# Mutational analysis of an antibody Fv designed against a multi-ubiquitin domain-containing protein

The target, taken from an Actinomycetes multi-ubiquitin domain-containing protein, has the sequence: MIHNPAAGEAVENQRPPRTITVSVNNQQVELPEHRVTGLEIKQAAIAQGVHLQPNFQLSLKRGNRYEVIGDNDTIAVHPNQEFLAVAPDDNS

The starting binder is an antibody Fv with the sequence: VH: QVQLVESGGGVVRPGRSLRLSCAASGFTLRKYSMNWVRQAPGKGLEWVAYIDPILGETYYRDSVKGRFTISRDDSKNTLYLQMNSLRTEDTAVYYCARDYFPITYPPNPDGGMDVWGLGTTVTVSS VL: DIVMTQSPLSLSVTPGEPASISCRSSQSLVDSSGETYLDWYLQKPGHSPQLLIYLVSNRASGVPDRFSGSGSGTEYTLKISRVEAEDVGVYYCMQSLEWPDTFGQGTKLEIK

Predicted complex (target, then binder):
Amino acid sequence: MIHNPAAGEAVENQRPPRTITVSVNNQQVELPEHRVTGLEIKQAAIAQGVHLQPNFQLSLKRGNRYEVIGDNDTIAVHPNQEFLAVAPDDNS
Amino acid sequence: QVQLVESGGGVVRPGRSLRLSCAASGFTLRKYSMNWVRQAPGKGLEWVAYIDPILGETYYRDSVKGRFTISRDDSKNTLYLQMNSLRTEDTAVYYCARDYFPITYPPNPDGGMDVWGLGTTVTVSS
Amino acid sequence: DIVMTQSPLSLSVTPGEPASISCRSSQSLVDSSGETYLDWYLQKPGHSPQLLIYLVSNRASGVPDRFSGSGSGTEYTLKISRVEAEDVGVYYCMQSLEWPDTFGQGTKLEIK
């Protein structure tokens, strides 16, 4: 865990990225590569302490809207993307 | 053949109510973001209301908030707009529009209202 | 609310000639991931609106390649390289970065 004590100018050079940092339920989650499935995003989030279950419905924020990501959908992830994982409406 | 068809428009006096329906065919409406967009006679497009497919959260333009309610009935594959306390400035053609189409990589997911209905006319006059 | 301002509000074009429509937003349409939430719609006379361009520069399915979109920040442009008769109608830009969604005023394109 590396703390960033300085503000401003040095942000991009703090650490050459080998991972991609996104947000899942407002918590930062590091992903090992830029092509991942929806299930892999949830599994990475769980492993990094985000409170969610594998059967939660994942979505990606696009502007003011959210787009559903299925477990087997492969997506391209980019830094600072915002994901939401929520319990499904029923117990299926 | 993805299609949206609105109905329920008419001529009403101010203060009355109408419920618009938007029947979807060729896709499952519950899986998509849905919008109502209106167009007053001789005027441009104006977004009215939105319902999301994830949490069922709704958003409204300020001028209709508290008076209009967007909803859906999954068993009928139909979107609704309940319009209460209608005013003359609500006079317009009302369109429903599908916004979200999930696309896996590649290409990146789409954004925009890709399917529109034919419109239904609401006239509010004394 | 984000205000979308189009110019010109109307233009008349000789068939086969280019056309250009500008759209300016009252604030940047770019989110923290670098995506830009600007779409273009066409409403042909007597028809419902149809999506032309999404996310600044991506043509919707079935839209001819003579249509192109560009821009960044607060300034966006729709170009038609060679106007055809079926391009007549009103063009709208729209932002979906923040609620409420907002459209520009529309640009009416006519054939000379």

The site consists largely of β-strands. Target residues S59 to V68 run through two strands joined by a turn at G63 and N64, presenting the charged side chains of R62, R65 and E67. The binder's light chain meets the turn and nearby Q81, while its heavy chain covers the strands and reaches target R35, D73, T74 and V86.

Residues are numbered sequentially along each chain. All structures and outcomes are model predictions, and experiments might show otherwise. Each mutant is built on and compared with the template, meaning the best design so far.

## 1. Light-chain D101L

With light-chain D101L installed, the Fv is predicted to be a far inferior binder. The original aspartate, in CDR-L3, forms a hydrogen bond to target N64 and a salt bridge with target R65. Leucine can make neither, which probably explains why the mutant cannot be placed reliably on the target. The starting design remains the template.

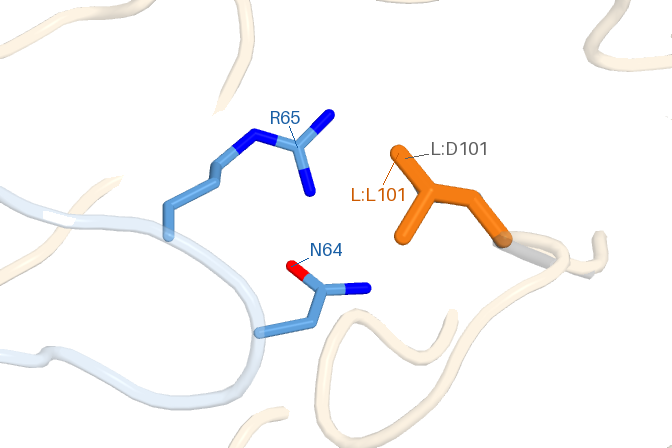
Light-chain D101L laid onto the earlier design's pose, with the old side chain in gray, the new one in orange and target N64 and R65 in blue. Here and below, any dashes link polar atoms that lie close in one sampled model; the text goes by what most predictions agree on, which may be fewer bonds.

## 2. Light-chain D101E

Were the binder to take on light-chain D101E, the expected result would be a large loss of binding. Glutamate preserves the charge, yet no dependable binding mode emerges. The reach of the carboxylate toward target N64 and R65 therefore seems to matter too, and the aspartate stays.

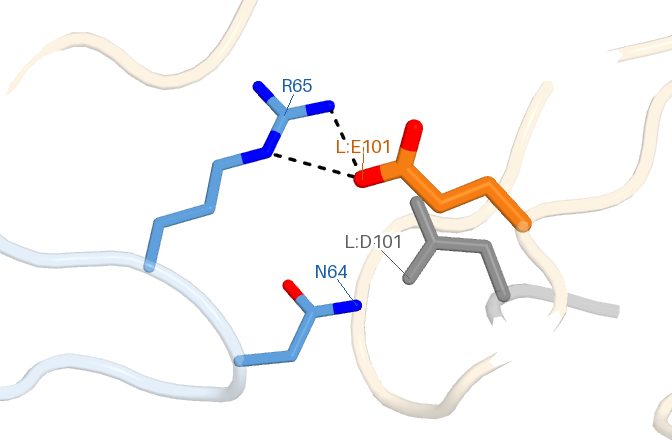
Light-chain D101E beside target N64 and R65.

## 3. Heavy-chain D99W

Once the binder acquires heavy-chain D99W, the modelled complex is more stable. This CDR-H3 position gives up a salt bridge with target R65, but the tryptophan still lies against that arginine and adds packing and a hydrogen bond with target E67. Heavy-chain F101 also comes to rest on target R62. The broad indole, with its hydrogen-bond donor, apparently more than repays the lost charge pair, and this mutant becomes the template.

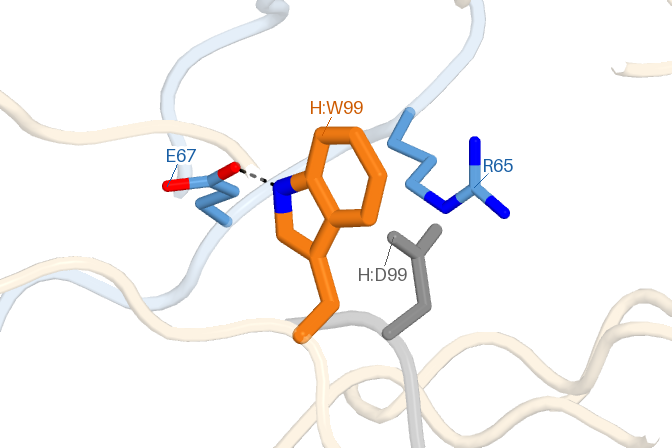
Heavy-chain D99W with target R65 and E67.

## 4. Light-chain L55W

With light-chain L55W included, the binder is predicted to track the template closely. Leucine and tryptophan both lean on target R62 from CDR-L2, and the larger ring finds no additional partner. Leucine is retained.

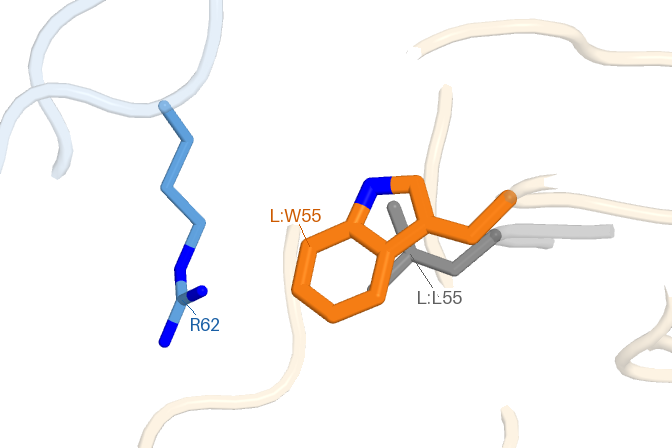
Light-chain L55W next to target R62.

## 5. Light-chain E35L

With light-chain E35L in place, computed engagement of the target is worse than the template's. The CDR-L1 glutamate only grazes target R62 and H78, yet the leucine mutant has no well-defined placement. An acidic group may be useful near the arginine even without close contact, since electrostatic attraction acts at a distance. The mutation is dropped.

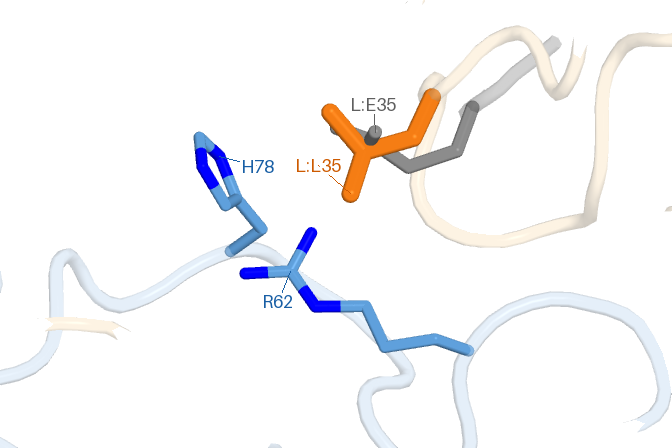
Light-chain E35L with target R62 and H78.

## 6. Heavy-chain F101L

Installing heavy-chain F101L is predicted to yield a superior binder. The CDR-H3 phenylalanine contacts target L60, R62 and E67; leucine keeps the latter two and hydrogen-bonds to R62 through its backbone. Heavy-chain I103 also settles against target R62 and E67, suggesting that the loop as a whole fits better. The mutation joins the template.

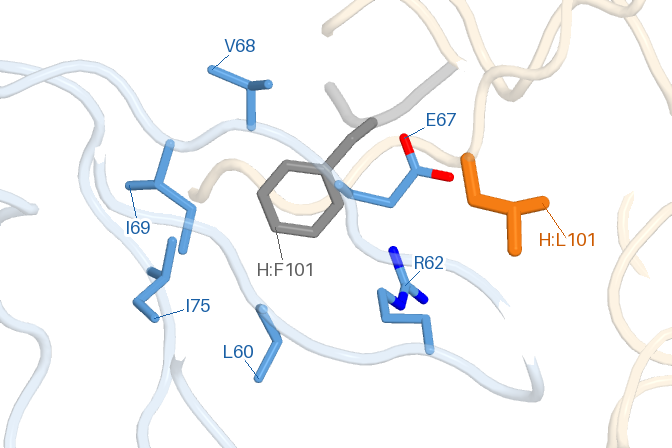
Heavy-chain F101L among target L60, R62, E67 and neighbouring residues.

## 7. Light-chain W99Y

Were the binder to adopt light-chain W99Y, essentially no change in binding would be expected. The CDR-L3 tryptophan covers target N64 and R65 and hydrogen-bonds to the N64 backbone, whereas tyrosine scarcely reaches N64. Heavy-chain Y50 gains a hydrogen bond to that same backbone, which may compensate. The template keeps its tryptophan.

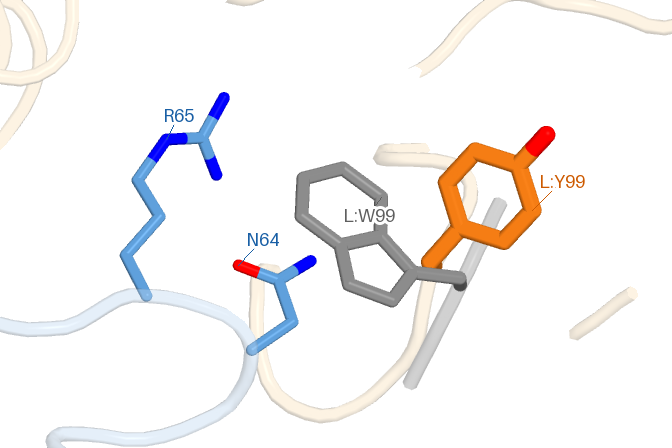
Light-chain W99Y beside target N64 and R65.

## 8. Light-chain D31L

If the binder acquires light-chain D31L, the complex is predicted to be far less stable. The CDR-L1 aspartate makes only glancing contact with target G63, but the mutant yields no trustworthy arrangement of the complex. The contacts do not explain so large an effect, although the aspartate might support the loop's shape or local charge. It is retained.

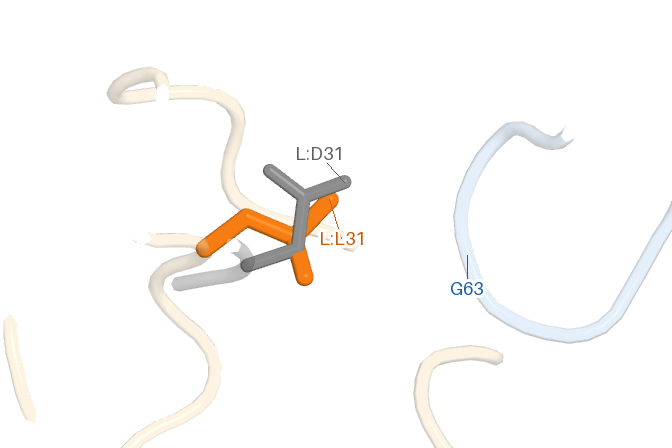
Light-chain D31L laid onto the earlier design's pose, near target G63.

## 9. Light-chain Y37F

As long as light-chain Y37F is included, the Fv is expected to outbind the template. Removing the hydroxyl from this CDR-L1 residue preserves ring packing against target R62 and G63 but ends a hydrogen bond to the G63 backbone. Heavy-chain I103 also loses contact with target E67. The hydrogen bond appears dispensable, though these losses do not account for an improvement. The mutation is carried forward.

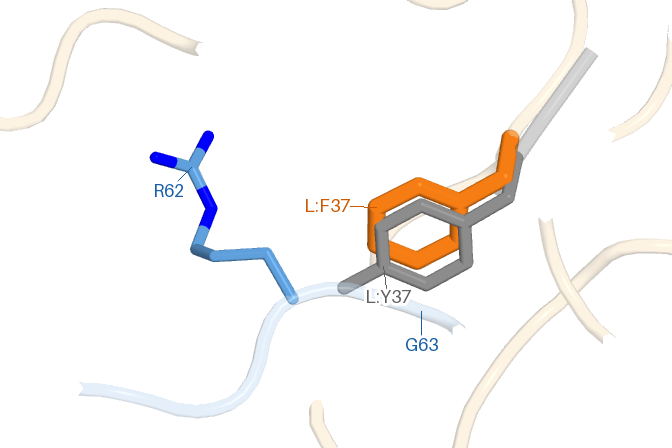
Light-chain Y37F with target R62 and G63.

## 10. Heavy-chain L101Q

With heavy-chain L101Q in place, the target is predicted to be engaged less well than by the template. Here leucine touches target R62 and E67 and bonds to E67 through its backbone; glutamine keeps only the E67 packing. The backbone hydrogen bond from heavy-chain P102 to target R62 also disappears, although heavy-chain Y105 gains contact with target T74. A polar amide plausibly sits less well along the arginine, and leucine stays.

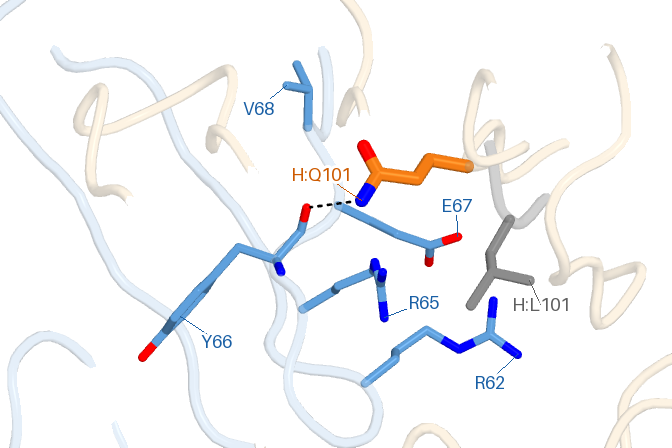
Heavy-chain L101Q with target R62 and R65 through V68.

## 11. Light-chain S32R

With light-chain S32R installed, the Fv is modelled as an equivalent binder. The CDR-L1 serine brushes target P79, N80 and E82, and arginine forms a salt bridge with E82. The cost of desolvating and ordering a long side chain may cancel that gain. The template is unchanged.

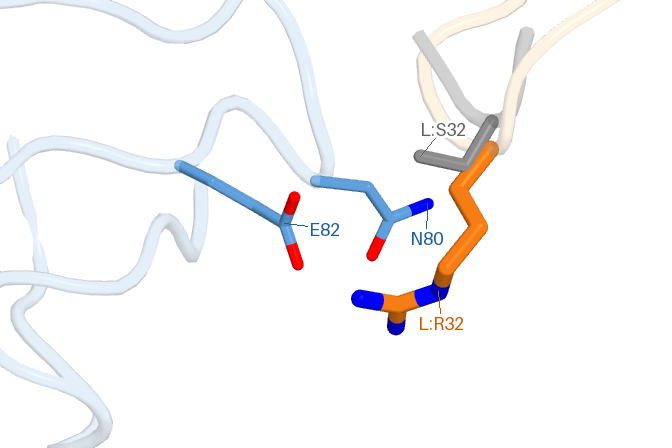
Light-chain S32R near target N80 and E82.

## 12. Light-chain E35Y

Taking on light-chain E35Y brings a large predicted loss of binding. In the current template, the glutamate lies against target R62 and forms a salt bridge with it; with tyrosine, the binder's position becomes uncertain. Both this mutation and the earlier leucine remove the negative charge, a likely common cause. Glutamate is kept.

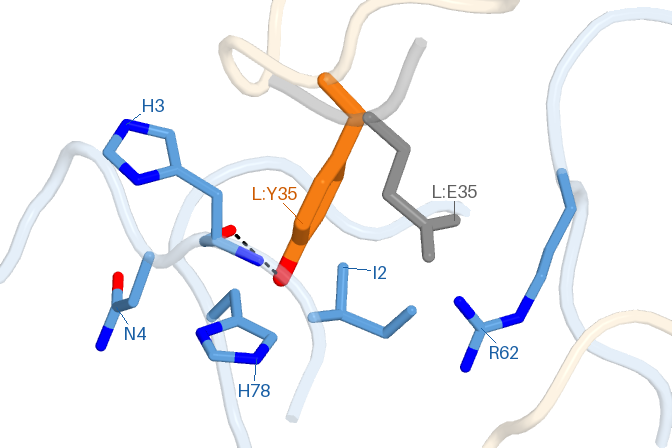
Light-chain E35Y with target R62, H78 and I2 through N4.

## 13. Heavy-chain Y100R

Assuming the binder acquires heavy-chain Y100R, the computed complex is less stable. The CDR-H3 tyrosine hardly meets target E67, and arginine finds no lasting partner. Next door, heavy-chain L101 loses its packing with target R62 and E67, and heavy-chain P102 its backbone bond to R62, while heavy-chain L55 gains contact with target L84. The tyrosine may organize the loop, or a positive charge may be unwelcome near the target's arginines. The mutation is discarded.

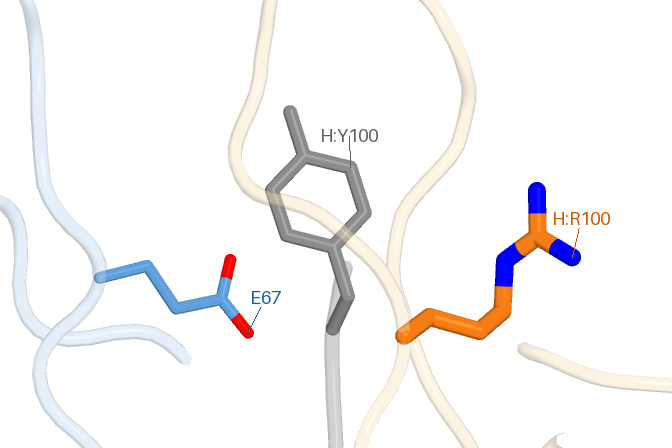
Heavy-chain Y100R near target E67.

## 14. Heavy-chain I54P

With heavy-chain I54P included, the binder is expected to underperform the template. The CDR-H2 isoleucine spans target S59 and V68, whereas proline reaches only V68, and heavy-chain I103 loses contact with target I75. Proline's shorter reach and constrained backbone could both contribute. Isoleucine remains.

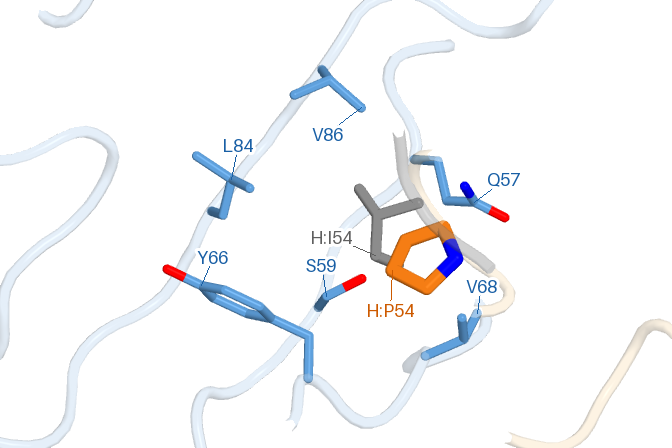
Heavy-chain I54P among target S59, Y66, V68 and nearby residues.

## 15. Light-chain D31Y

With light-chain D31Y in place, modelled engagement is poorer than the template's. Where aspartate skims target G63, tyrosine lies across K61, R62 and G63 and hydrogen-bonds to the K61 backbone. Heavy-chain I103 also regains target E67. These added contacts leave the decline unexplained, but together with the leucine result they suggest a preference for a small acidic residue. The template stands.

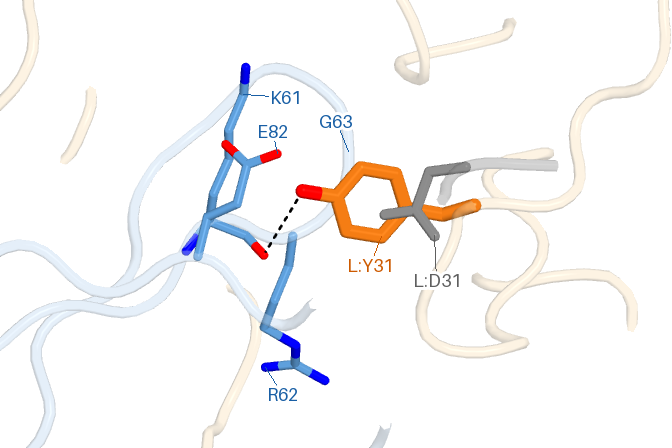
Light-chain D31Y with target K61, R62, G63 and E82.

## 16. Heavy-chain S33G

With heavy-chain S33G installed, the Fv is predicted to be a better binder. The CDR-H1 serine lightly touches target R65 and Y66, and glycine makes no persistent contact. Across the interface, light-chain S32 gains a hydrogen bond to target E82. The local contacts offer no clear cause, but extra room or backbone freedom may help the Fv seat itself. This mutant becomes the template.

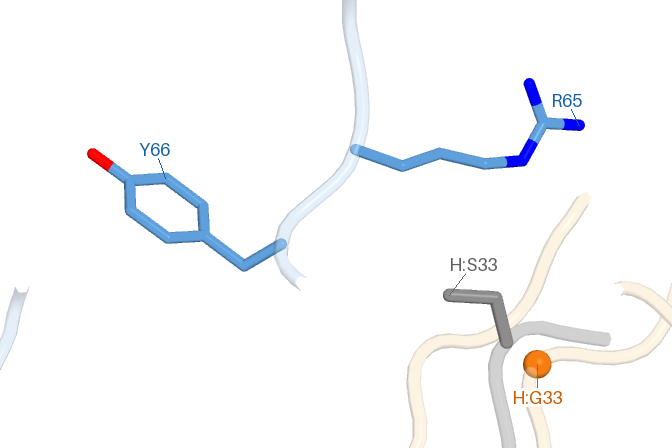
Heavy-chain S33G beside target R65 and Y66.

## 17. Heavy-chain L101Y

Were the binder to take on heavy-chain L101Y, predicted binding would stay about the same. Like leucine, tyrosine rests on target R62 and E67, and it adds a backbone hydrogen bond to E67. Light-chain S32 trades its bond to target E82 for one from its backbone to N80, and heavy-chain I54 loses target V68. A ring is thus tolerated here, so size alone is unlikely to explain leucine's earlier advantage over phenylalanine. Leucine is retained.

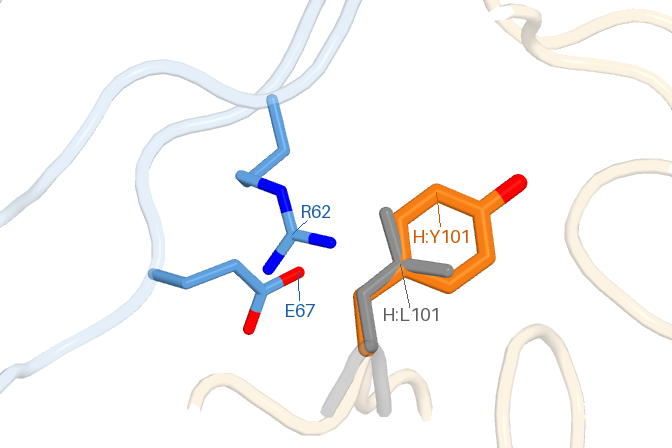
Heavy-chain L101Y with target R62 and E67.

## 18. Light-chain D101E

When the current template acquires light-chain D101E, the complex is predicted to be far less stable. Glutamate keeps the salt bridge with target R65 but loses the hydrogen bond to N64. Although light-chain L97 gains a backbone bond to target N64, heavy-chain N35 no longer bonds to R65, and light-chain S32 and S33 release target E82 and Q81, respectively. One extra methylene seems enough to disturb a closely fitted polar network, consistent with the same mutation's effect on the starting design. Aspartate stays.

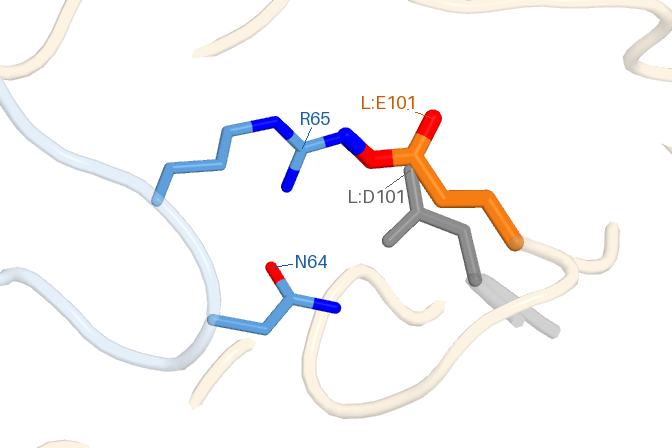
Light-chain D101E with target N64 and R65.

## The final design and what the target favors

The best design combines heavy-chain S33G+D99W+F101L with light-chain Y37F. Its interface is confidently modelled, and it is predicted to bind far better than the starting Fv.

Its sequence is: VH: QVQLVESGGGVVRPGRSLRLSCAASGFTLRKYGMNWVRQAPGKGLEWVAYIDPILGETYYRDSVKGRFTISRDDSKNTLYLQMNSLRTEDTAVYYCARWYLPITYPPNPDGGMDVWGLGTTVTVSS VL: DIVMTQSPLSLSVTPGEPASISCRSSQSLVDSSGETFLDWYLQKPGHSPQLLIYLVSNRASGVPDRFSGSGSGTEYTLKISRVEAEDVGVYYCMQSLEWPDTFGQGTKLEIK

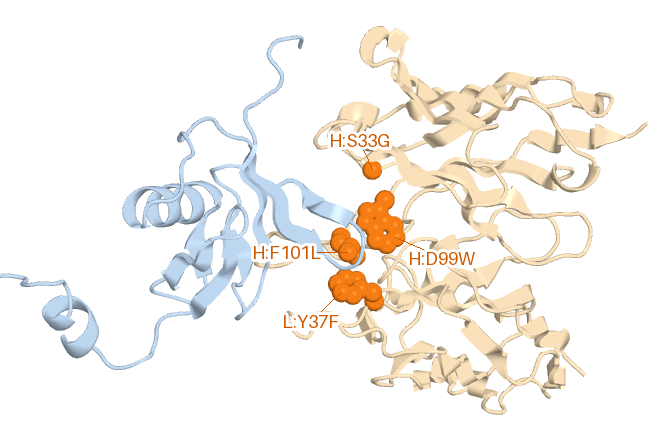
The final complex, with the target in pale blue, the binder in pale orange and the side chains that differ from the start as orange spheres.

The predictions favor a binder that grips the target's turn and the charged residues flanking it. Target N64 and R65 call specifically for aspartate at light-chain 101, supported by heavy-chain N35 and the backbone of light-chain S96 and L97. Target R62 is best served by glutamate at light-chain 35 and phenylalanine at light-chain 37.

Along the strands, the predictions favor largely nonpolar side chains: tryptophan at heavy-chain 99 against target R65 and E67, leucine or tyrosine at heavy-chain 101 against R62 and E67, and isoleucine at heavy-chain 54 over S59 and V68. Positions with little direct contact also count, with glycine preferred at heavy-chain 33, tyrosine at heavy-chain 100 and aspartate at light-chain 31.

The predictions disfavor replacing the acids at light-chain 31, 35 and 101, even with glutamate at the last, as well as proline at heavy-chain 54, arginine at heavy-chain 100 and glutamine at heavy-chain 101. A larger ring at light-chain 55 or a new salt bridge from light-chain 32 brings no computed benefit, so added bulk or contact is not in itself a sign of a better design.